User: An arginine on one helix of the target, a ribbon-helix-helix CopG domain protein from Selenomonadaceae, faces this antibody Fv. What surrounds it?

Target: MRNLQVLLSEEEHKGLEKRAETEGLPLSVYVRSLLLGDEDEFSAAYKEALARVTALAPGTEFNLKSLFGTDWTQSRGTKLTLGRTFYEMVRSSAVPTVKALGKDSSNIMQYKRL

Starting Fv: VH: QVQLQESGPGLVKPSETLSLTCTVSGFLVSKRNWHWVRQAPGKGLEWLGVIFKSHDTEYNTPFTSRLTISVDTSKNQFSLKLSSVTAADTAVYYCARSYWGPMDHWGQGTLVTVSS VL: EIVLTQSPDFQSVTPKEKVTITCRASQSIIANLHWYQQKPDQSPKLLIKHIILLQSGIPSRFSGSGSGTDFTLTINSLEAEDAATYYCQQAYFGPFTFGQGTKLEIK

Folding the sequences together gives this model.
């Protein structure tokens, strides 16, 4: 993973935050989708994860692999980035319908639909 | 405006190989997963298999020894070969696209009859 | 292999009535349960993905629900154009499977 830094005015940054919120995306996911366009497997995977979480019954325990089932076929880089981003959004309460339960014996983060 | 169109012989003799092609227009075949589904006359839908974007394949259990799905990116097509056919393989054959989960675009279907 | 059993196989219904179609999976699944509509001589059409997510252009009278092994497609006020065969499909475990179908006819 490599960071790209771009200096923005406070107004530009707030503008992007509002646009990302309108799309229902974390700011970093939204910006990445603007830069990469149709090649952005990561943003598509993140949106799909949120849609699947919406479909879960309250009390369901899951991890990202079980959430996708047979669709857990993304590149290794996408899987790792998705894992980190989803966890950060849950921990920061940006996905308030999900609680992190900690890692299992295979070091895989487990979640619960609230 | 993604379009899928099945093509191939409508009649195949028993014991021979059924061969179909799905031509994809309005979208690159390399960017999605591609399925074959069939429907015998008056019967339900039967999933045959998928070729993933990675080119890995998965086939329905009864077909693992007879079915091959492949992709030709230069022609923007994917194909089905089903060997050793019998009358039980008579069906309308559909090609379909998926990305995350369901088959969201389908071809019009092509009837293949297995008969002497 | 996951077997999907739909109920009923066939139903004759009066317009404006509420219709419920069930799909029972032989094993518990949490995702990748989809519903398709197929009208006579047409290709299947996706109605609902991932149990509850209604597709663009599909009337709001259609809805999906369920969890675990039991899933339901509901048509809240049936229209004549809804006469079709409906299939559930799972893609959670390979191989992917369809239910046997439910045919709805108008009385």
């Amino acid at each position: 993973m490599r960071n790209l830094q771009v200096l923005l005015s406070e107004e530009e940054h707030k503008g992007l935050e509002k646009r990302a919120e309108t799309e229902g995306l974390p700011l970093s996911v939204y910006v990445r989708s603007l830069l990469l366009g149709d090649e952005d497997e990561f943003s598509a995977a993140y949106k799909e994860a949120l849609a699947r979480v919406t479909a879960l019954a309250p009390g369901t325990e899951f991890n990202l692999k079980s959430l996708f089932g047979t669709d857990w076929t993304q590149s290794r880089g996408t899987k790792l980035t998705l894992g980190r981003t989803f966890y950060e959004m849950v921990r920061s309460s940006a996905v308030p319908t999900v609680k992190a339960l900690g890692k299992d014996s295979s070091n895989i983060m487990q979640y619960k639909r609230l | 405006q993604v379009q899928l169109q099945e093509s191939g012989p409508g009649l195949v003799k028993p014991s021979e190989t059924l061969s179909l092609t799905c031509t994809v227009s309005g979208f690159l075949v390399s960017k999605r997963n591609w399925h074959w589904v069939r429907q015998a006359p008056g019967k339900g839908l039967e999933w045959l298999g998928v070729i993933f974007k990675s080119h890995d394949t998965e086939y329905n259990t009864p077909f693992t020894s007879r079915l091959t799905i492949s992709v030709d990116t230069s022609k923007n097509q994917f194909s089905l070969k089903l060997s050793s056919v019998t009358a039980a393989d008579t069906a309308v054959y559909y090609c379909a696209r998926s990305y995350w989960g369901p088959m969201d675009h389908w071809g019009q279907g092509t009837l293949v009859t297995v008969s002497s | 292999e996951i077997v999907l059993t739909q109920s009923p196989d066939f139903q004759s219904v009066t317009p404006k009535e509420k219709v419920t179609i069930t799909c029972r999976a032989s094993q518990s699944i949490i995702a990748n349960l989809h519903w398709y509509q197929q009208k006579p001589d047409q290709s299947p059409k996706l109605l609902i993905k991932h149990i509850i997510l209604l597709q663009s252009g599909i009337p709001s009278r259609f809805s999906g629900s369920g969890s675990g092994t039991d899933f339901t497609l509901t048509i809240n006020s049936l229209e004549a154009e809804d006469a079709a065969t409906y299939y559930c499909q799972q893609a959670y475990f390979g191989p992917f499977t369809f239910g046997q179908g439910t045919k709805l006819e108008i009385k």

Reply: That is Arg52, which hydrogen-bonds to L:Asn32 and L:His50. Nearby lie acidic Glu48, a nonpolar patch of Ala51, Ala55 and Leu56, and a loop carrying Thr70. Every structure and binding outcome here comes from prediction, not measurement. H: and L: mark the antibody's heavy and light chains, each numbered sequentially, and target residues have no prefix. The parent is the best design so far.

User: What does H:Gly101Leu + L:Asn32Thr do?

Reply: The glycine's backbone hydrogen-bonds to Asp71, and the asparagine to Arg52 and the Phe68 backbone. The pair is predicted to be severely damaging. No reliable bound arrangement emerges, so crowding by leucine and threonine's shorter reach are only possible explanations.

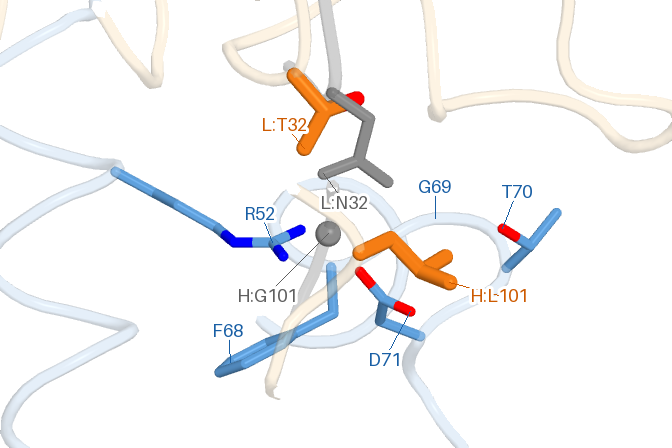
L:Asn32Thr + H:Gly101Leu, old side chains gray and new orange, with target residues including Arg52, Phe68 and Asp71 in blue. In every panel, a dashed line is a polar contact in that particular model; a bond that most other predictions lack is treated as absent in the text.

User: And H:Trp100Lys + L:Ile30Tyr?

Reply: The tryptophan lies against Ala44, Ala45, Glu48, Phe68, Asp71 and Gln74, the isoleucine against Leu56 and Ser66. This too is predicted to be very damaging. The antibody cannot be placed with confidence, leaving the cause unclear.

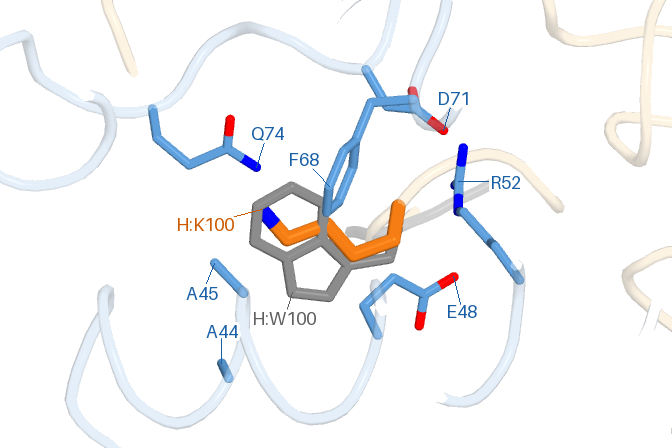
H:Trp100Lys among Ala44, Glu48 and Phe68.

User: How about L:Ile30Leu + L:Phe96Leu?

Reply: The isoleucine touches Leu56 and Ser66, and the phenylalanine Thr70. Predicted to be advantageous, this design becomes the parent. Both leucines keep those partners. L:Ala91 gains a backbone-to-backbone hydrogen bond with Thr70 and H:Phe52 meets Thr73, though bonds to the Ser66 and Phe68 backbones disappear. The interface may settle better around the Thr70 loop.

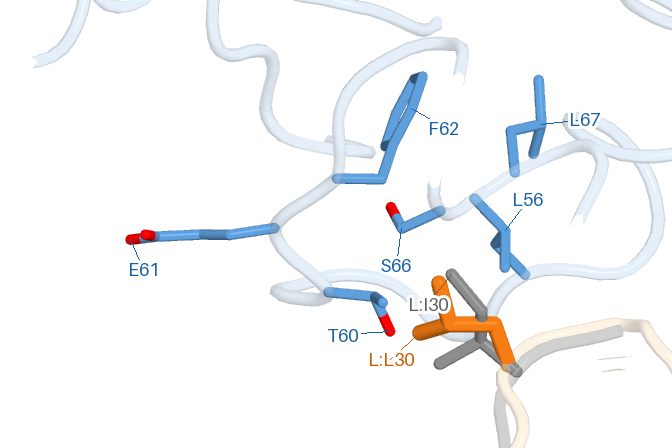
L:Ile30Leu beside Leu56 and Ser66.

User: What about L:Leu30Arg?

Reply: The leucine rests on Leu56 and Ser66, and this single swap is predicted to be severely damaging. Arginine only grazes them and Glu61, and H:Trp100 loses a backbone hydrogen bond to Arg52. A long, charged side chain probably fits poorly where a compact, nonpolar one sits snugly.

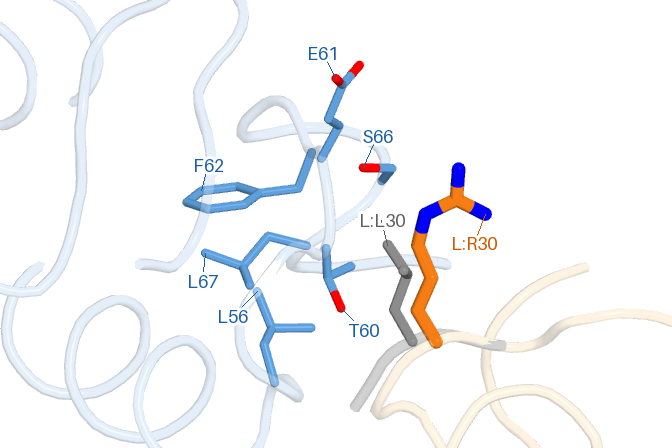
L:Leu30Arg with Leu56, Glu61 and Ser66.

User: How does H:Tyr99Pro + L:Ala31Thr fare?

Reply: The tyrosine contacts Ala44, while the alanine brushes Arg52, Ala55 and Leu56. Together the swaps are predicted to be highly damaging. Threonine settles against Ala55 and Leu56, but proline has no lasting contact, and the salt bridge from H:Lys53 to Glu41 goes. Proline may distort CDR-H3, since neighbouring H:Trp100 also loses contacts.

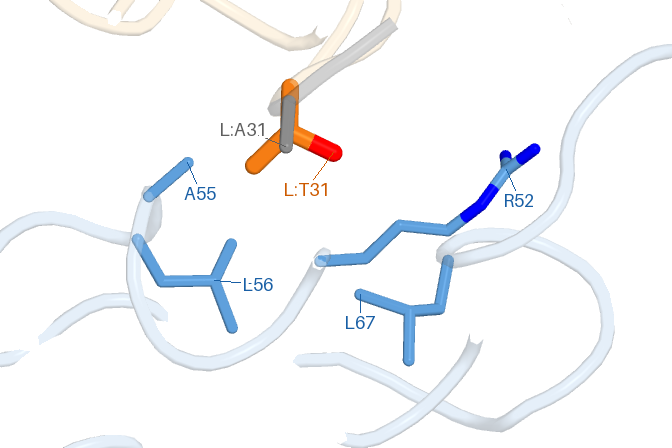
L:Ala31Thr near Arg52, Ala55 and Leu56.

User: And H:Trp100Phe + H:Gly101Ser?

Reply: The tryptophan covers a broad surface including Ala44, Glu48 and Phe68, and the glycine's backbone bonds to Asp71. The effect is predicted to be damaging. Serine adds a hydrogen bond to Asp71, but phenylalanine lacks the backbone bond to Arg52, and the Glu41 salt bridge breaks. Those losses may outweigh the gain.

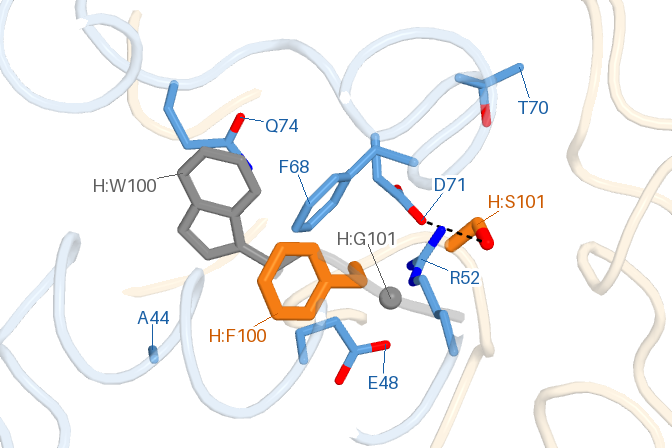
H:Trp100Phe + H:Gly101Ser with Glu48, Phe68 and Asp71.

User: What comes of H:Lys31His + H:Tyr99Gln?

Reply: The lysine skims Glu39, and the tyrosine leans on Ala44. This design is predicted to be damaging. Neither replacement holds on to the target, and H:Trp100 leaves Thr78. Losing the aromatic ring may loosen CDR-H3, although either swap could be responsible.

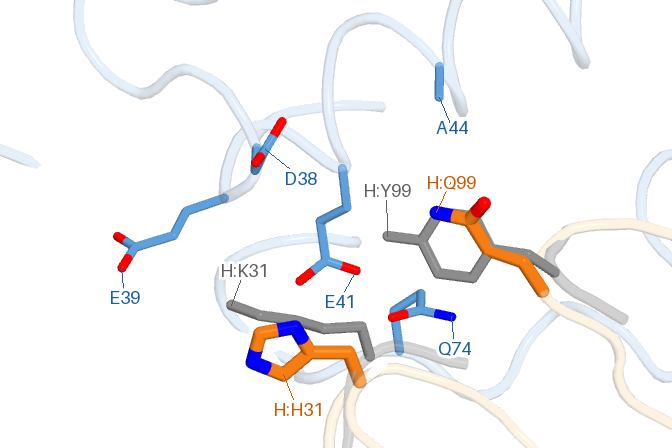
H:Tyr99Gln + H:Lys31His with Glu39, Glu41 and Ala44.

User: What about H:Asn33Gln + H:Ser54Gln?

Reply: These residues just reach Gln74 and Thr73, respectively. The swaps are predicted to be tolerated, with little difference, so the parent stays. H:Gln33 still grazes Gln74 and H:Gln54 finds no steady partner, suggesting that both positions are peripheral.

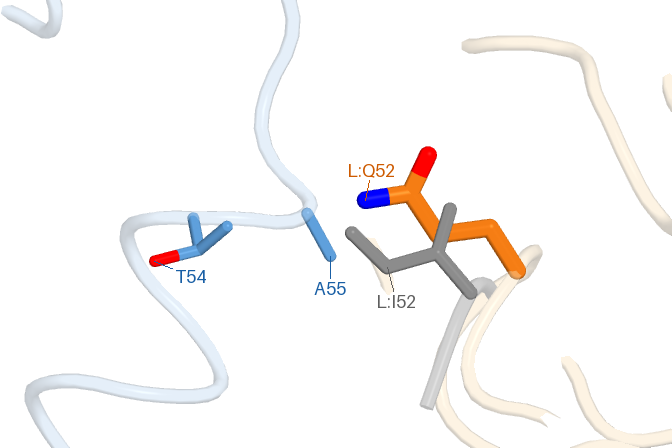
H:Asn33Gln beside Gln74.

User: And H:Lys31Arg alone?

Reply: The lysine makes only glancing contact with Glu39. Arginine is predicted to be tolerated but no better, and is not kept. It lies against Asp38 and Glu39 and forms a salt bridge with the latter. Competition from water may leave that pairing little net value.

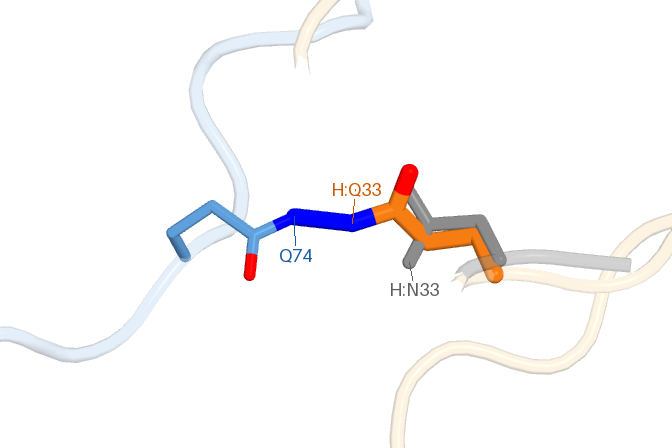
H:Asn33Gln is drawn with Gln74.



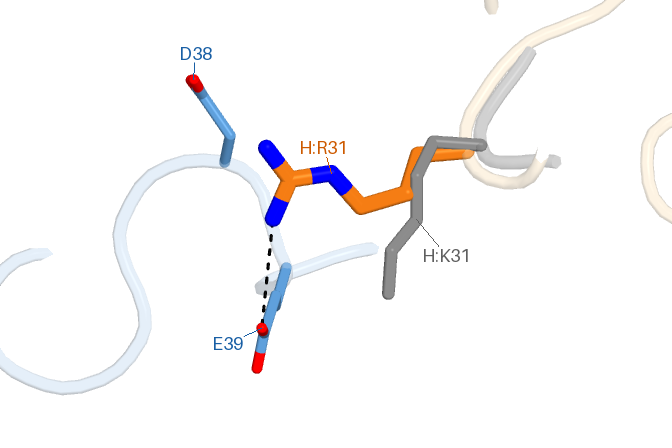
H:Lys31Arg beside Asp38 and Glu39.

User: What does L:Gly94Trp do?

Reply: The glycine hardly reaches Thr70. Tryptophan is predicted to be advantageous and joins the parent. Its ring rests on Thr70, probably covering surface that glycine, with no side chain, leaves open.

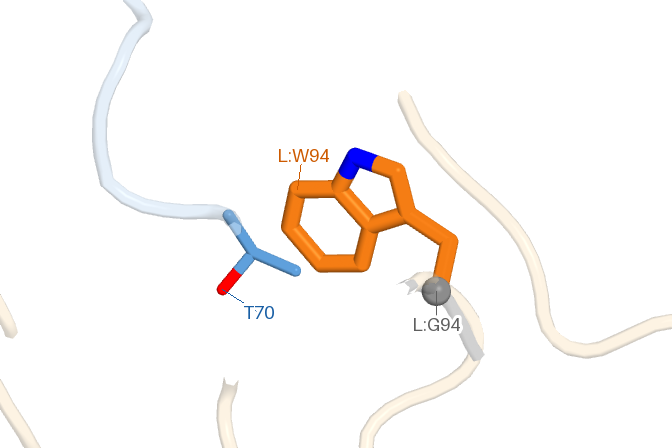
L:Gly94Trp beside Thr70.

User: How about H:Trp100Thr + L:Leu53Tyr?

Reply: The tryptophan spans Glu41, Ala44, Ala45, Glu48, Phe68, Gln74 and Thr78, and the leucine touches Ala51. The pair is predicted to be advantageous, and both swaps carry forward. Threonine keeps just the Glu48 contact and the backbone bond to Arg52, while tyrosine sits on Ala51 and hydrogen-bonds to its backbone. That bond may help, but neither swap is assessed alone.

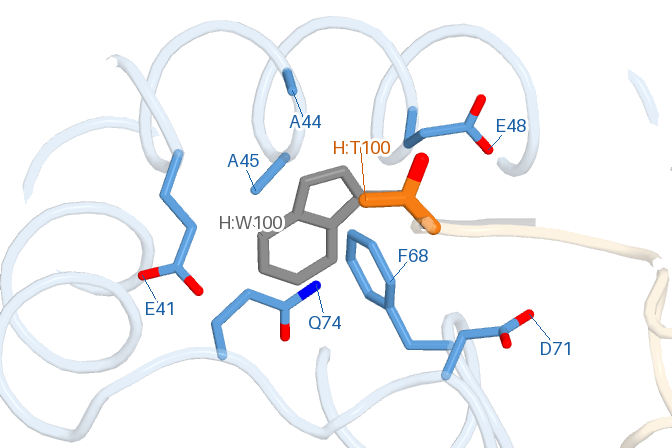
H:Trp100Thr among Ala44, Glu48 and Phe68.

User: And H:Gly101Asp + L:Tyr92Asn?

Reply: The glycine now brushes Arg52 and Asp71, and the tyrosine covers Ser66. This combination is predicted to be damaging. Aspartate approaches Glu48, which loses its bond to L:His50, and asparagine only skims Ser66, Gly69 and Thr70. Charge repulsion and looser packing may both contribute.

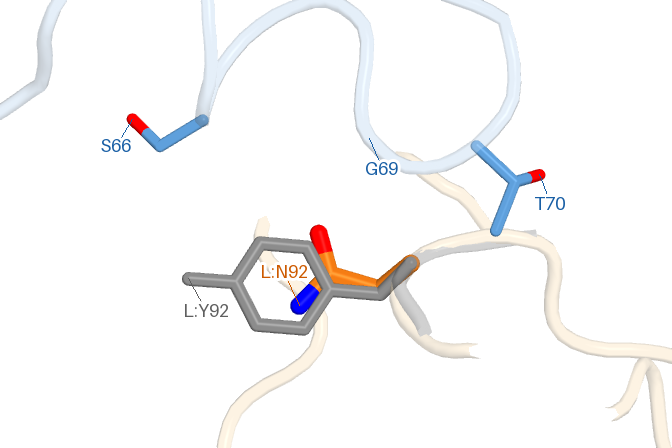
L:Tyr92Asn near Ser66, Gly69 and Thr70.

User: What about H:Tyr99Met + L:His50Arg?

Reply: The tyrosine grazes Glu41 and Ala44; the histidine bonds to Glu48 and lies against Arg52. Replacing them is predicted to be damaging. Methionine scarcely meets Thr73. Arginine forms a salt bridge with Glu48, but L:Lys49 loses its own, as does H:Lys31 with Glu39. The new positive charge is also close to Arg52, which probably repels it.

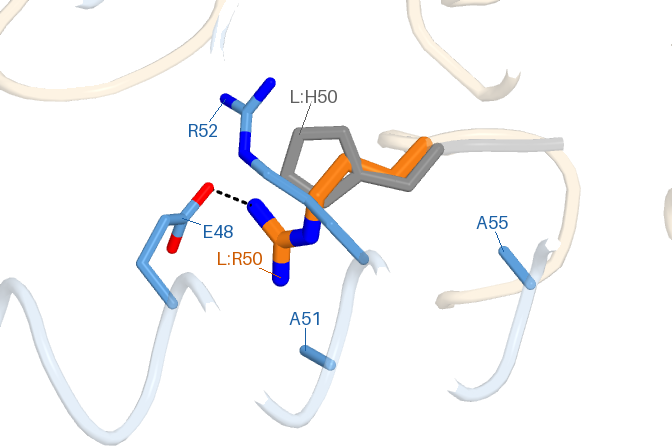
L:His50Arg with Glu48 and Arg52.

User: And L:Leu30Gln + L:Tyr53Asn?

Reply: The leucine contacts Ser66, and the tyrosine holds Ala51. These swaps are predicted to be damaging. Glutamine bonds to the Glu61 backbone, while asparagine hardly reaches Ala51. The new bond apparently fails to repay the lost contacts.

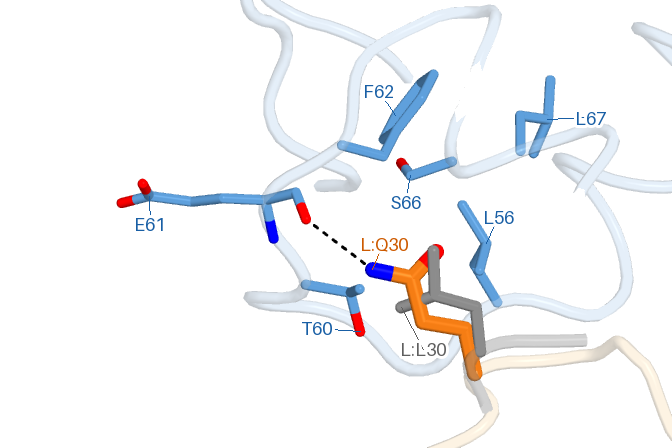
L:Leu30Gln with Glu61 and Ser66.

User: Which design is best overall?

Reply: The one carrying H:Trp100Thr + L:Ile30Leu + L:Leu53Tyr + L:Gly94Trp + L:Phe96Leu, predicted to be strongly advantageous over the start, with a confidently modelled interface: VH: QVQLQESGPGLVKPSETLSLTCTVSGFLVSKRNWHWVRQAPGKGLEWLGVIFKSHDTEYNTPFTSRLTISVDTSKNQFSLKLSSVTAADTAVYYCARSYTGPMDHWGQGTLVTVSS VL: EIVLTQSPDFQSVTPKEKVTITCRASQSILANLHWYQQKPDQSPKLLIKHIIYLQSGIPSRFSGSGSGTDFTLTINSLEAEDAATYYCQQAYFWPLTFGQGTKLEIK

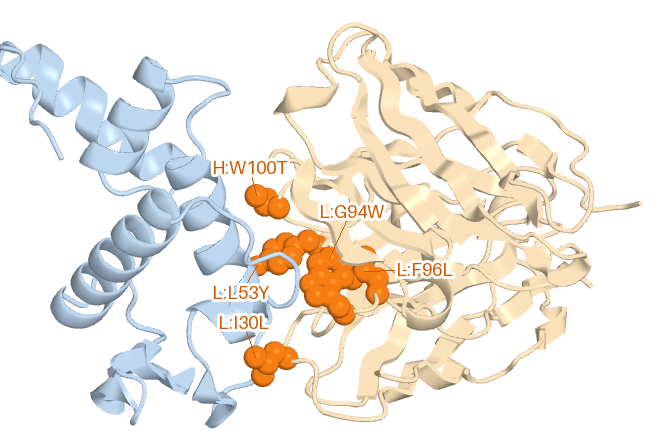
The whole complex, target pale blue and antibody pale orange, with side chains that differ from the start as orange spheres.

User: What does this target want from a binder?

Reply: The predictions favor an interface carried mostly by the light chain. L:Trp94 and L:Leu96 provide nonpolar cover for Thr70, while the L:Ala91 backbone bonds to it. L:Leu30 and aromatic L:Tyr92 rest on Ser66, and L:Ile52 and L:Tyr53 on Ala55 and Ala51. Glu48 and Arg52 take polar partners: L:Lys49, L:His50, L:Asn32 and the backbone of H:Thr100, a position that needs no large ring.

The clearest thing to avoid is arginine in place of L:Leu30. Paired swaps also argue, less directly, against negative charge near Glu48, positive charge near Arg52, enlarging H:Gly101, and trading packed side chains for polar amides.